# Refining a minibinder against a bacterial thioesterase

The target was a bacterial thioesterase: MDAFGHVNNIVYFRYFETARIALFERVGFADTKASGGVGPILAATDCRFRVPVTYPDKVTAAAWIESLGEDEFVMGYAVFSHARNRVAAEGSGRIVAYDYTNHRKARLGGDLRRKLAALQLGA

The starting design was a 63-residue minibinder: QPLRLRRVPPTPADRAAARRLVAEIVARYGPPPKGEPLPGPDDDDLSGMVFPYFEVVPDDAAQ

All structures and binding effects described here were computed, not measured.

## Variant 1: D43T

Carrying D43T, the binder was predicted to bind the target about as before. Neither aspartate nor threonine made a lasting contact from this loop position. Elsewhere, binder Met49 settled against target Trp64, while the backbone of binder Pro39 lost its hydrogen bond to target Arg26. The starting design remained the baseline, the best design so far.

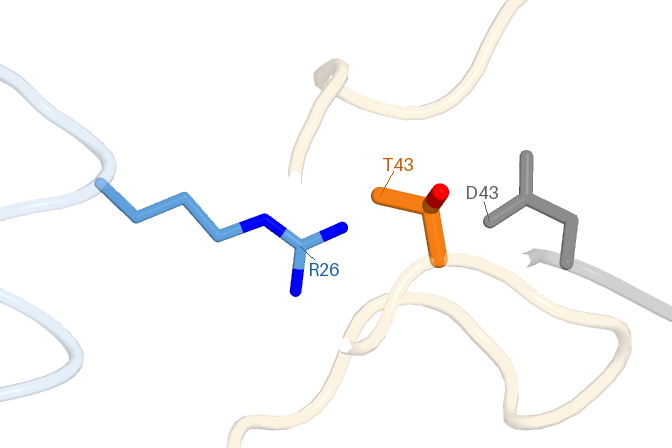
D43T near target Arg26, with the old side chain in gray, the new one in orange and the target in blue. Only one of the repeated predictions is pictured each time, with dashes for its possible hydrogen bonds; the text follows the consensus of the predictions, so the two can differ.

## Variant 2: R20Y, R28W and V50W

Grafting R20Y, R28W and V50W onto the baseline greatly loosened its predicted grip. In the binder's helix, Arg20 had hydrogen-bonded to target Asn85 and Arg28 had formed a salt bridge with target Glu90. In its strand, Val50 had rested against target Ala22 and Arg26.

The variant could not be placed reliably on the target, so its contacts were unknown. The bulky rings may have cost polar pairings or caused crowding, but no single change could be blamed. All three were dropped.

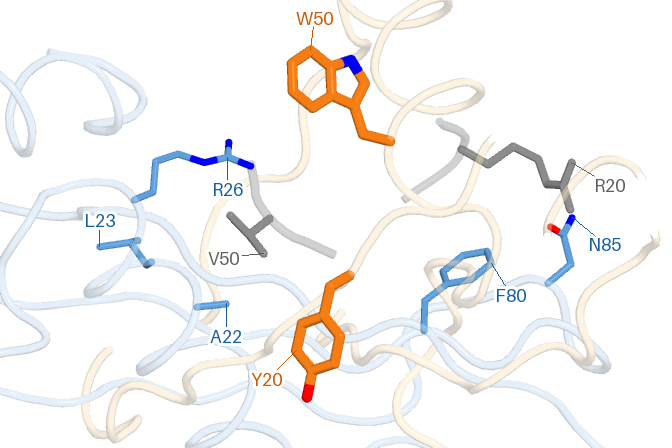
V50W and R20Y laid onto the earlier design's pose, with target Ala22, Leu23, Arg26, Phe80 and Asn85.

## Variant 3: D14T, P31L and P33N

D14T, P31L and P33N together sharply weakened predicted binding. Asp14, in the binder's helix, had formed a salt bridge with target Lys58. In the following loop, Pro31 had shared a backbone hydrogen bond with target Gly122, and Pro33 had leaned on target Ala118.

No trustworthy arrangement of the complex emerged. Neutral threonine cannot form a salt bridge, and replacing prolines makes a loop more flexible, so either effect may have contributed. The baseline stood.

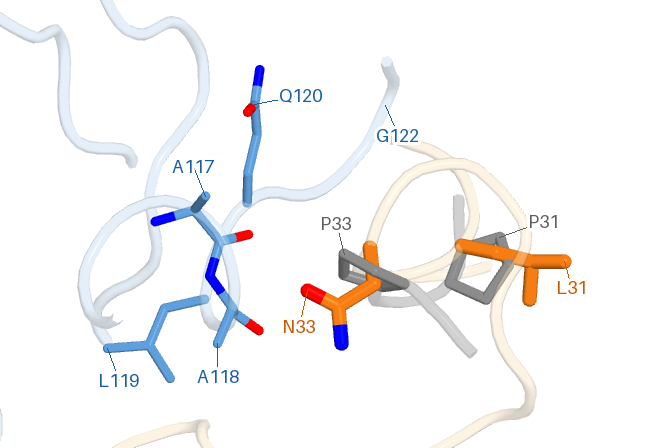
P33N and P31L with target Ala117, Ala118, Leu119, Gln120 and Gly122.

## Variant 4: P52L

According to the prediction, P52L made the binder better at holding the target. In the binder's strand, Pro52 had touched target Thr18, Ala19 and Ala61 and shared a backbone hydrogen bond with Ala61. Leucine kept that bond and lay against Thr18, Ala19 and Ala22 on a target helix. Nearby, binder Val50 gained a backbone hydrogen bond with target Ala63, although binder Gly48 lost one to target Arg26.

Leucine probably filled the space beside the small alanines more fully, and its backbone suits a strand better than proline's does. This variant became the baseline.

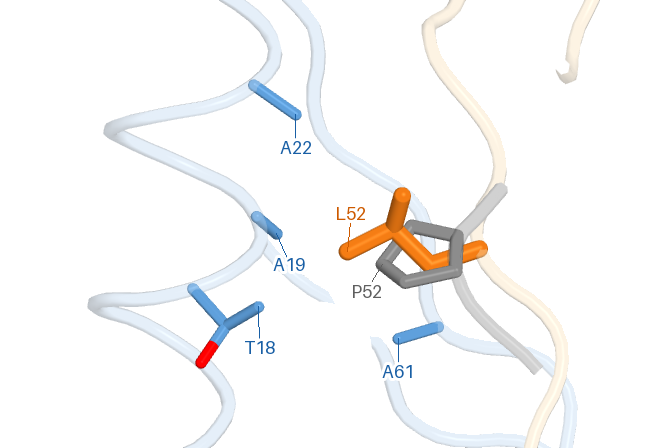
P52L with target Thr18, Ala19, Ala22 and Ala61.

## Variant 5: L3R, A17G and L21N

Within the binding region, L3R, A17G and L21N were predicted to disfavor binding. Leu3, in the binder's opening loop, had covered a largely nonpolar target patch including Phe4, Val7 and Tyr55, whereas arginine found no stable partner. In the binder's helix, Gly17 only grazed target Phe80 and His82, where alanine had sat snugly, and Asn21 still met Phe80.

Lost nonpolar contact was a plausible cause, as was glycine's tendency to destabilize helices. None of the changes was kept.

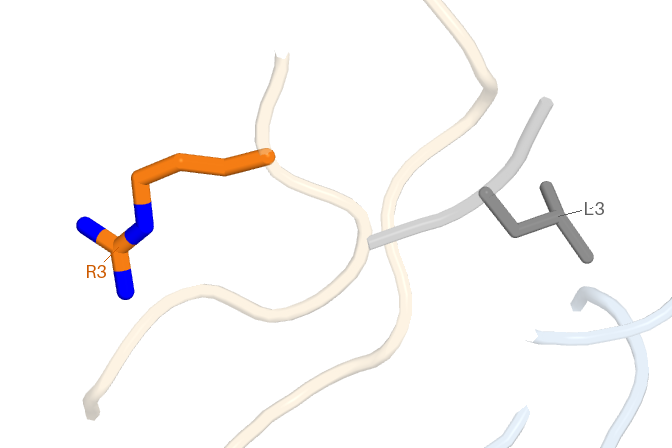
L3R with the old binder laid onto the new pose and no target residue close enough to draw.

## Variant 6: D43T and A61L

With D43T and A61L, the binder was expected to bind about as readily as before. In the baseline carrying P52L, binder Asp43 formed a salt bridge with target Arg26, and threonine substituted a hydrogen bond. In the binder's tail, Ala61 had made no lasting contact, and leucine only brushed target Tyr55. Exchanging one polar link for another and adding a glancing touch apparently mattered little, and the baseline was retained.

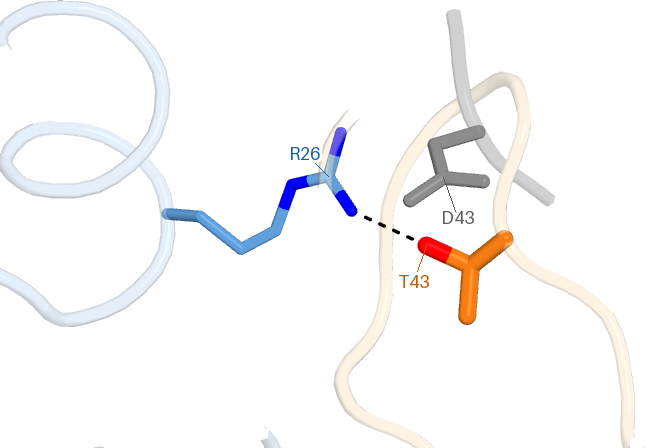
D43T beside target Arg26.

## Variant 7: R4V

Introducing R4V into the baseline left its modelled grip essentially unchanged. Arginine and valine alike only skimmed target Tyr15 from the binder's opening loop. That such different side chains fared similarly suggested that this position contributed little to the interface. Arginine stayed.

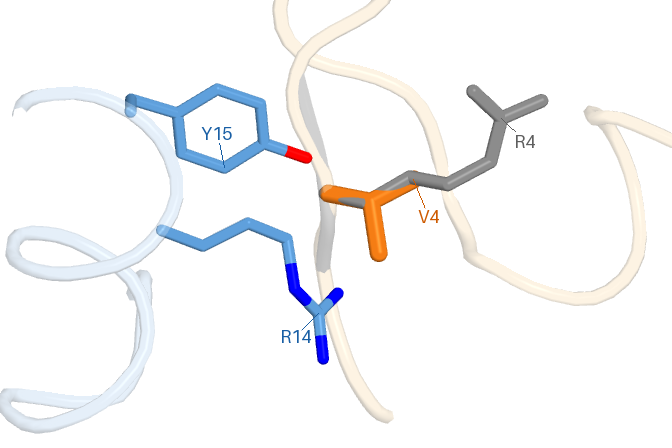
R4V with target Arg14 and Tyr15.

## Variant 8: P32Y

P32Y weakened computed binding. Tyrosine rested on target Leu121 as the loop proline had, but the surrounding contacts shifted. Binder Pro33 moved from target Ala118 to Gln120, binder Tyr29 left target Leu121, and binder Leu52 left target Ala22. The large ring may have disturbed the loop's fit, at a cost that new contacts from the binder's helix did not repay. The change was discarded.

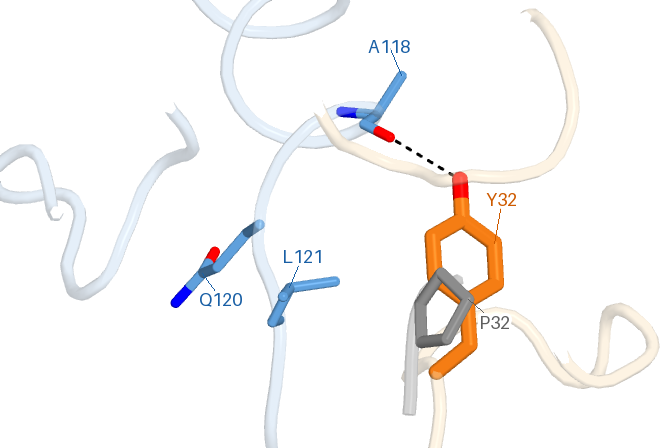
P32Y with target Ala118, Gln120 and Leu121.

## Variant 9: L52A

By the prediction, L52A made the binder worse at holding the target. Alanine preserved the strand's backbone hydrogen bond with target Ala61 but gave up leucine's contacts with target Thr18, Ala19 and Ala22. Binder Arg7 and Phe54 picked up contact with Thr18, without making up the difference.

Because the backbone bond survived, this result suggested that leucine's side chain mattered in its own right, beyond any benefit of removing proline. Leu52 remained in the baseline.

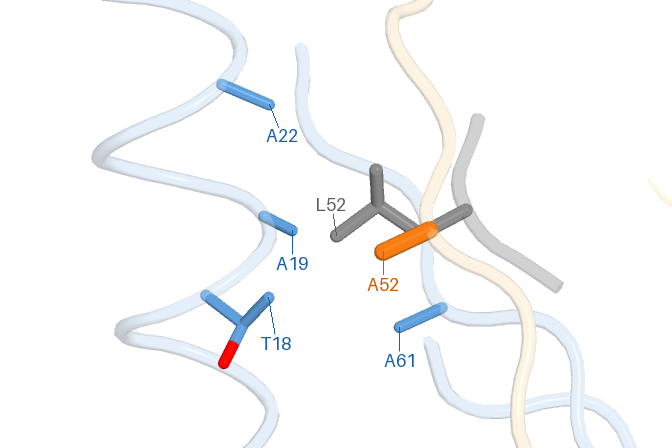
L52A with target Thr18, Ala19, Ala22 and Ala61.

## Variant 10: V50T and L52M

Within the binder's strand, V50T and L52M had a roughly neutral influence on predicted binding. Threonine, similar in shape to valine, kept the contacts with target Ala22, Leu23 and Arg26 and added a hydrogen bond to Arg26. Methionine covered target Thr18, Ala19 and Ala22 just as leucine had, and the backbone bonds at both positions held. These sites appeared to tolerate replacements of similar size, but the baseline was unchanged.

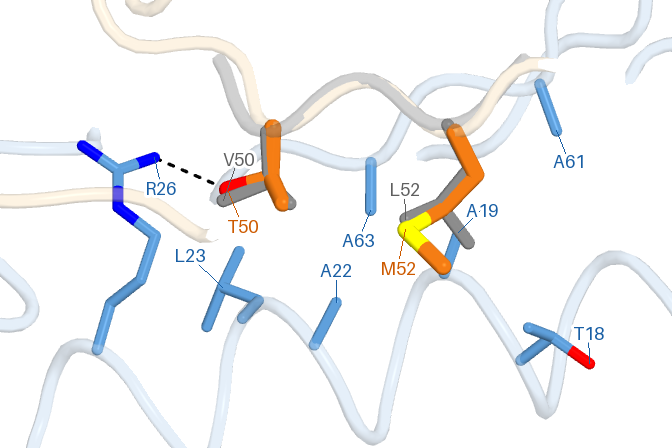
V50T and L52M with target Thr18, Ala19, Ala22, Leu23, Arg26, Ala61 and Ala63.

## Variant 11: L21F

Bearing L21F, the binder was predicted to engage the target much as before. From the binder's helix, phenylalanine lay against target Phe80, as leucine had. Binder Asp14 gained contact with target Lys58 and binder Tyr29 a hydrogen bond to target Glu90, with no clear net benefit. An aromatic ring seemed to offer Phe80 no more than leucine did, so the change was not adopted.

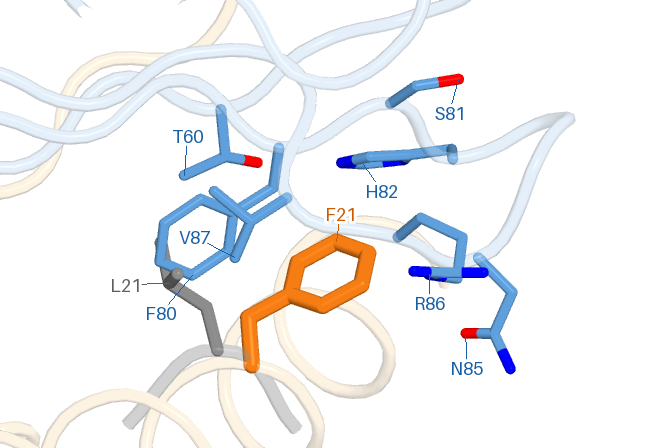
L21F with target Phe80 and neighbors including Thr60, His82, Asn85 and Val87.

## Variant 12: V50F

Grafting V50F onto the baseline loosened its predicted grip. Phenylalanine retained the strand's backbone bond with target Ala63 and still touched target Ala22 and Arg26, but it traded contact with Leu23 for contact with Ala63. Binder Leu52 also lost its hold on target Ala22.

Since threonine had been tolerated here, the likely problem was size, with the ring pushing the neighboring leucine out of place. Valine was retained.

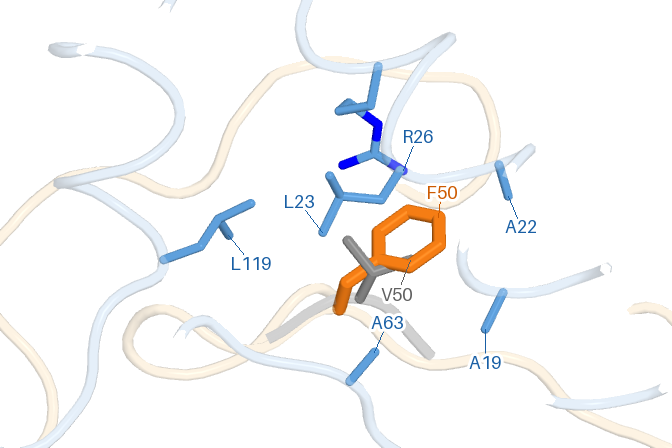
V50F with target Ala19, Ala22, Leu23, Arg26, Ala63 and Leu119.

## Variant 13: L21N, G30I and M49F

L21N, G30I and M49F weakened modelled binding. In the binder's helix, Asn21 still touched target Phe80. In its long loop, Ile30 pressed against target Leu121 and Gly122, which glycine had only grazed, and Phe49 kept methionine's contacts with target Trp64 and Leu121.

The losses lay elsewhere: binder Arg20 and Pro31 lost hydrogen bonds to target Asn85 and Gly122, respectively, and binder Glu24 left target Val87. L21N had now appeared in two weaker variants, hinting that a polar amide suited Phe80 poorly, though it was not tested alone. The baseline stood.

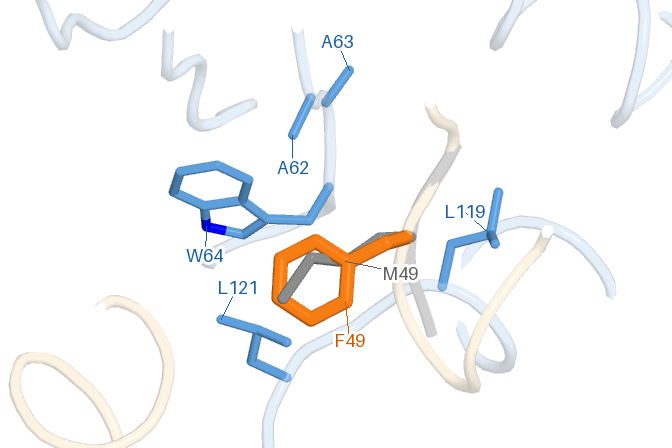
M49F with target Ala62, Ala63, Trp64, Leu119 and Leu121.

## Variant 14: D43E

According to the prediction, D43E left the binder hardly better or worse at holding the target. Glutamate kept the negative charge in this loop but did not maintain aspartate's salt bridge with target Arg26. That bridge was therefore probably worth little, as is common when water competes for both charges. The change was set aside.

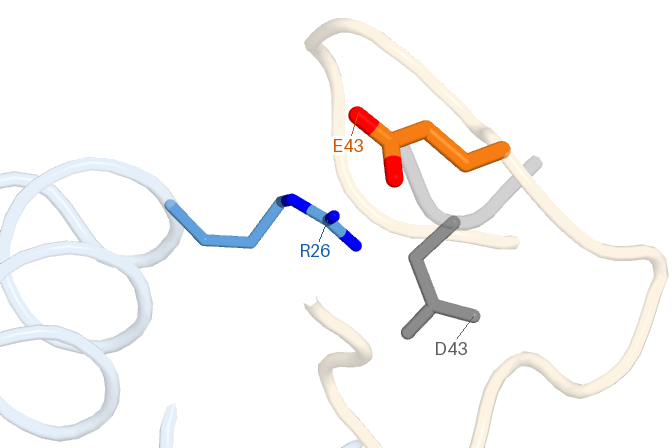
D43E near target Arg26.

## Variant 15: R28Y and V56Y

Within the binding region, R28Y and V56Y strongly disfavored predicted binding. Arg28, in the binder's helix, had sat near the like charges of target Arg48 and Arg50, but had also paired with target Glu90. Val56, just past the binder's strand, had nestled against target Tyr55 and shared a backbone hydrogen bond with target Asp57.

The variant's placement was too uncertain to reveal new contacts. Both variants that replaced Arg28 fared far worse, consistent with a valuable salt bridge, but both also enlarged an interface valine, so crowding was equally plausible. Neither change was kept.

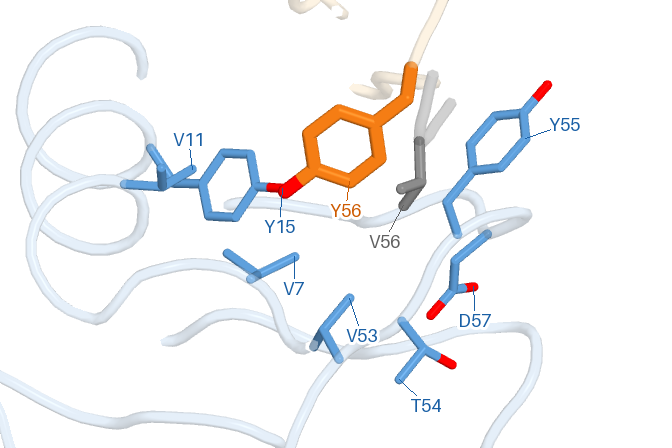
V56Y with target Val7, Val11, Tyr15, Val53, Thr54, Tyr55 and Asp57.

## Variant 16: D43T, L46E and E55Q

Given D43T, L46E and E55Q, the binder was predicted to bind the target more readily. In its long loop, Thr43 replaced the salt bridge to target Arg26 with a hydrogen bond and close contact, while position 46 stayed disengaged. In its strand, Glu55 had scarcely reached target Asp57 and Lys58, whereas glutamine hydrogen-bonded to the backbone of Asp57.

Glutamine can donate a hydrogen bond and carries no charge to repel that aspartate. With D43T neutral in earlier variants, E55Q was an appealing explanation, but it was never separated from the others. All three changes entered the baseline.

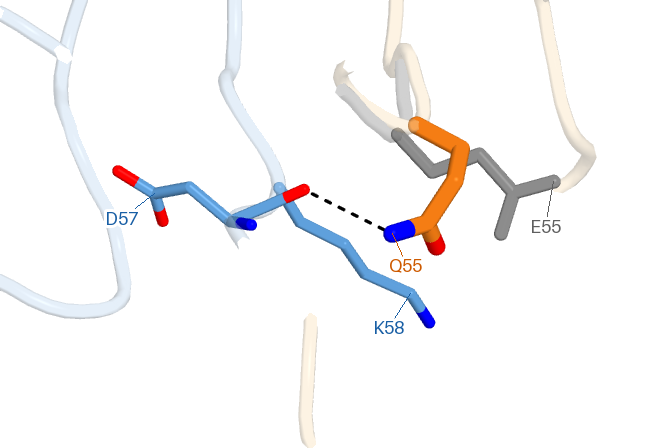
E55Q with target Asp57 and Lys58.

## Variant 17: L3K, L21M and F54E

Adding L3K, L21M and F54E to the baseline severely loosened its computed grip. In the binder's opening loop, Lys3 lost leucine's contact with target Val7. In its strand, Glu54 still touched target Tyr15 and kept the backbone bond with target Val59, but lost phenylalanine's packing against target Val59 and Ala61. Met21, in the binder's helix, reached beyond target Thr60 and Phe80 to Ala62, Ala78 and Val87.

Placing charges at nonpolar sites probably outweighed anything methionine offered, since burying a charge means stripping away its water. The variant was rejected.

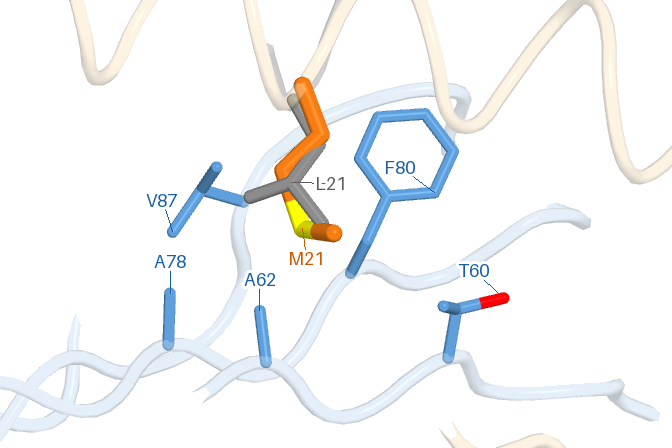
L21M with target Thr60, Ala62, Ala78, Phe80 and Val87.

## Variant 18: P32L and A61L

P32L and A61L improved predicted binding. In the binder's long loop, Leu32 only brushed target Leu121, much like proline. In its tail, where alanine had found no lasting partner, Leu61 settled against target His6, Val7 and Tyr55. Binder Asp60 gained a backbone hydrogen bond with target Asn8 and contact with target Val11, and binder Val56 reached target Val7, although binder Ala17 left target His82.

Leucine may have anchored the tail on this largely nonpolar patch. However, A61L had brought no gain in variant 6, so any benefit may have depended on P32L or on changes adopted since. Both were kept.

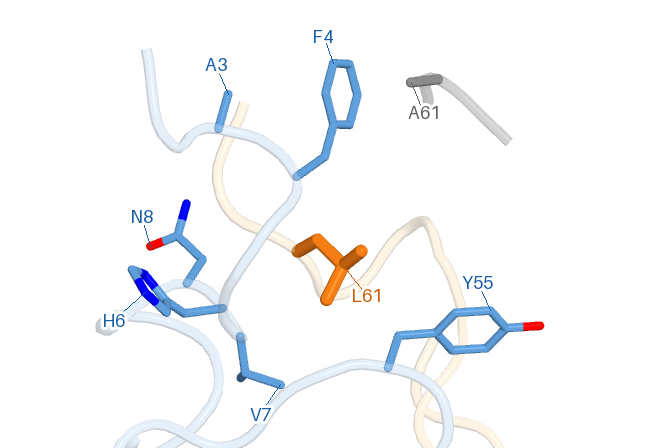
A61L with the old binder laid onto the new pose, beside target Ala3, Phe4, His6, Val7, Asn8 and Tyr55.

## P32L, D43T, L46E, P52L, E55Q and A61L together

Variant 18 was the best design overall and was predicted to bind far better than the starting design, with a confidently modelled interface.

Its sequence was: QPLRLRRVPPTPADRAAARRLVAEIVARYGPLPKGEPLPGPDTDDESGMVFLYFQVVPDDLAQ

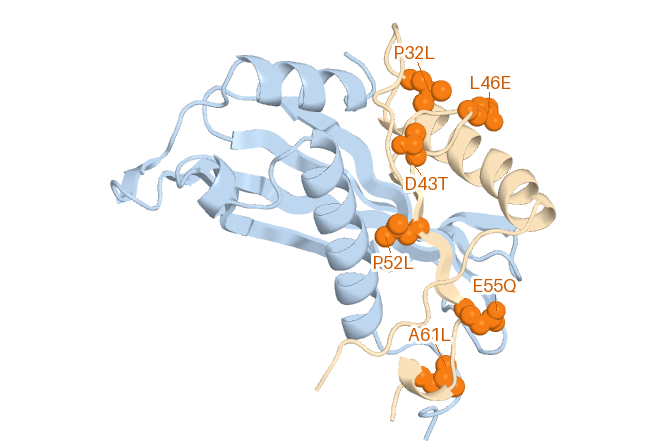
The whole final complex, with the target in pale blue, the binder in pale orange and side chains that differ from the start as orange spheres.

## What this target wanted from a binder

The predictions favored a binder strand that paired with the target's own, joining the backbones of binder Val50, Leu52, Phe54 and Val56 to target Ala63, Ala61, Val59 and Asp57. The clearest side-chain preferences lay here. Binder position 52 suited leucine or methionine, long enough to cover target Thr18, Ala19 and Ala22, while position 50 suited compact valine or threonine.

Evidence from combined changes was less certain. On the binder, it favored phenylalanine at 54, neutral glutamine at 55, valine at 56, and leucines at 3 and 61. The binder's helix did well with leucine or phenylalanine at 21 facing target Phe80, and with Asp14 and Arg28 paired to target Lys58 and Glu90. Binder positions 4 and 43 tolerated the replacements tried.

The predictions argued against shrinking binder position 52 or putting aromatic rings at 32 and 50. More tentatively, they disfavored charged or polar residues at the nonpolar sites 3, 21 and 54, rings at 28 and 56, and giving up the helix's salt bridges or the loop prolines at 31 and 33.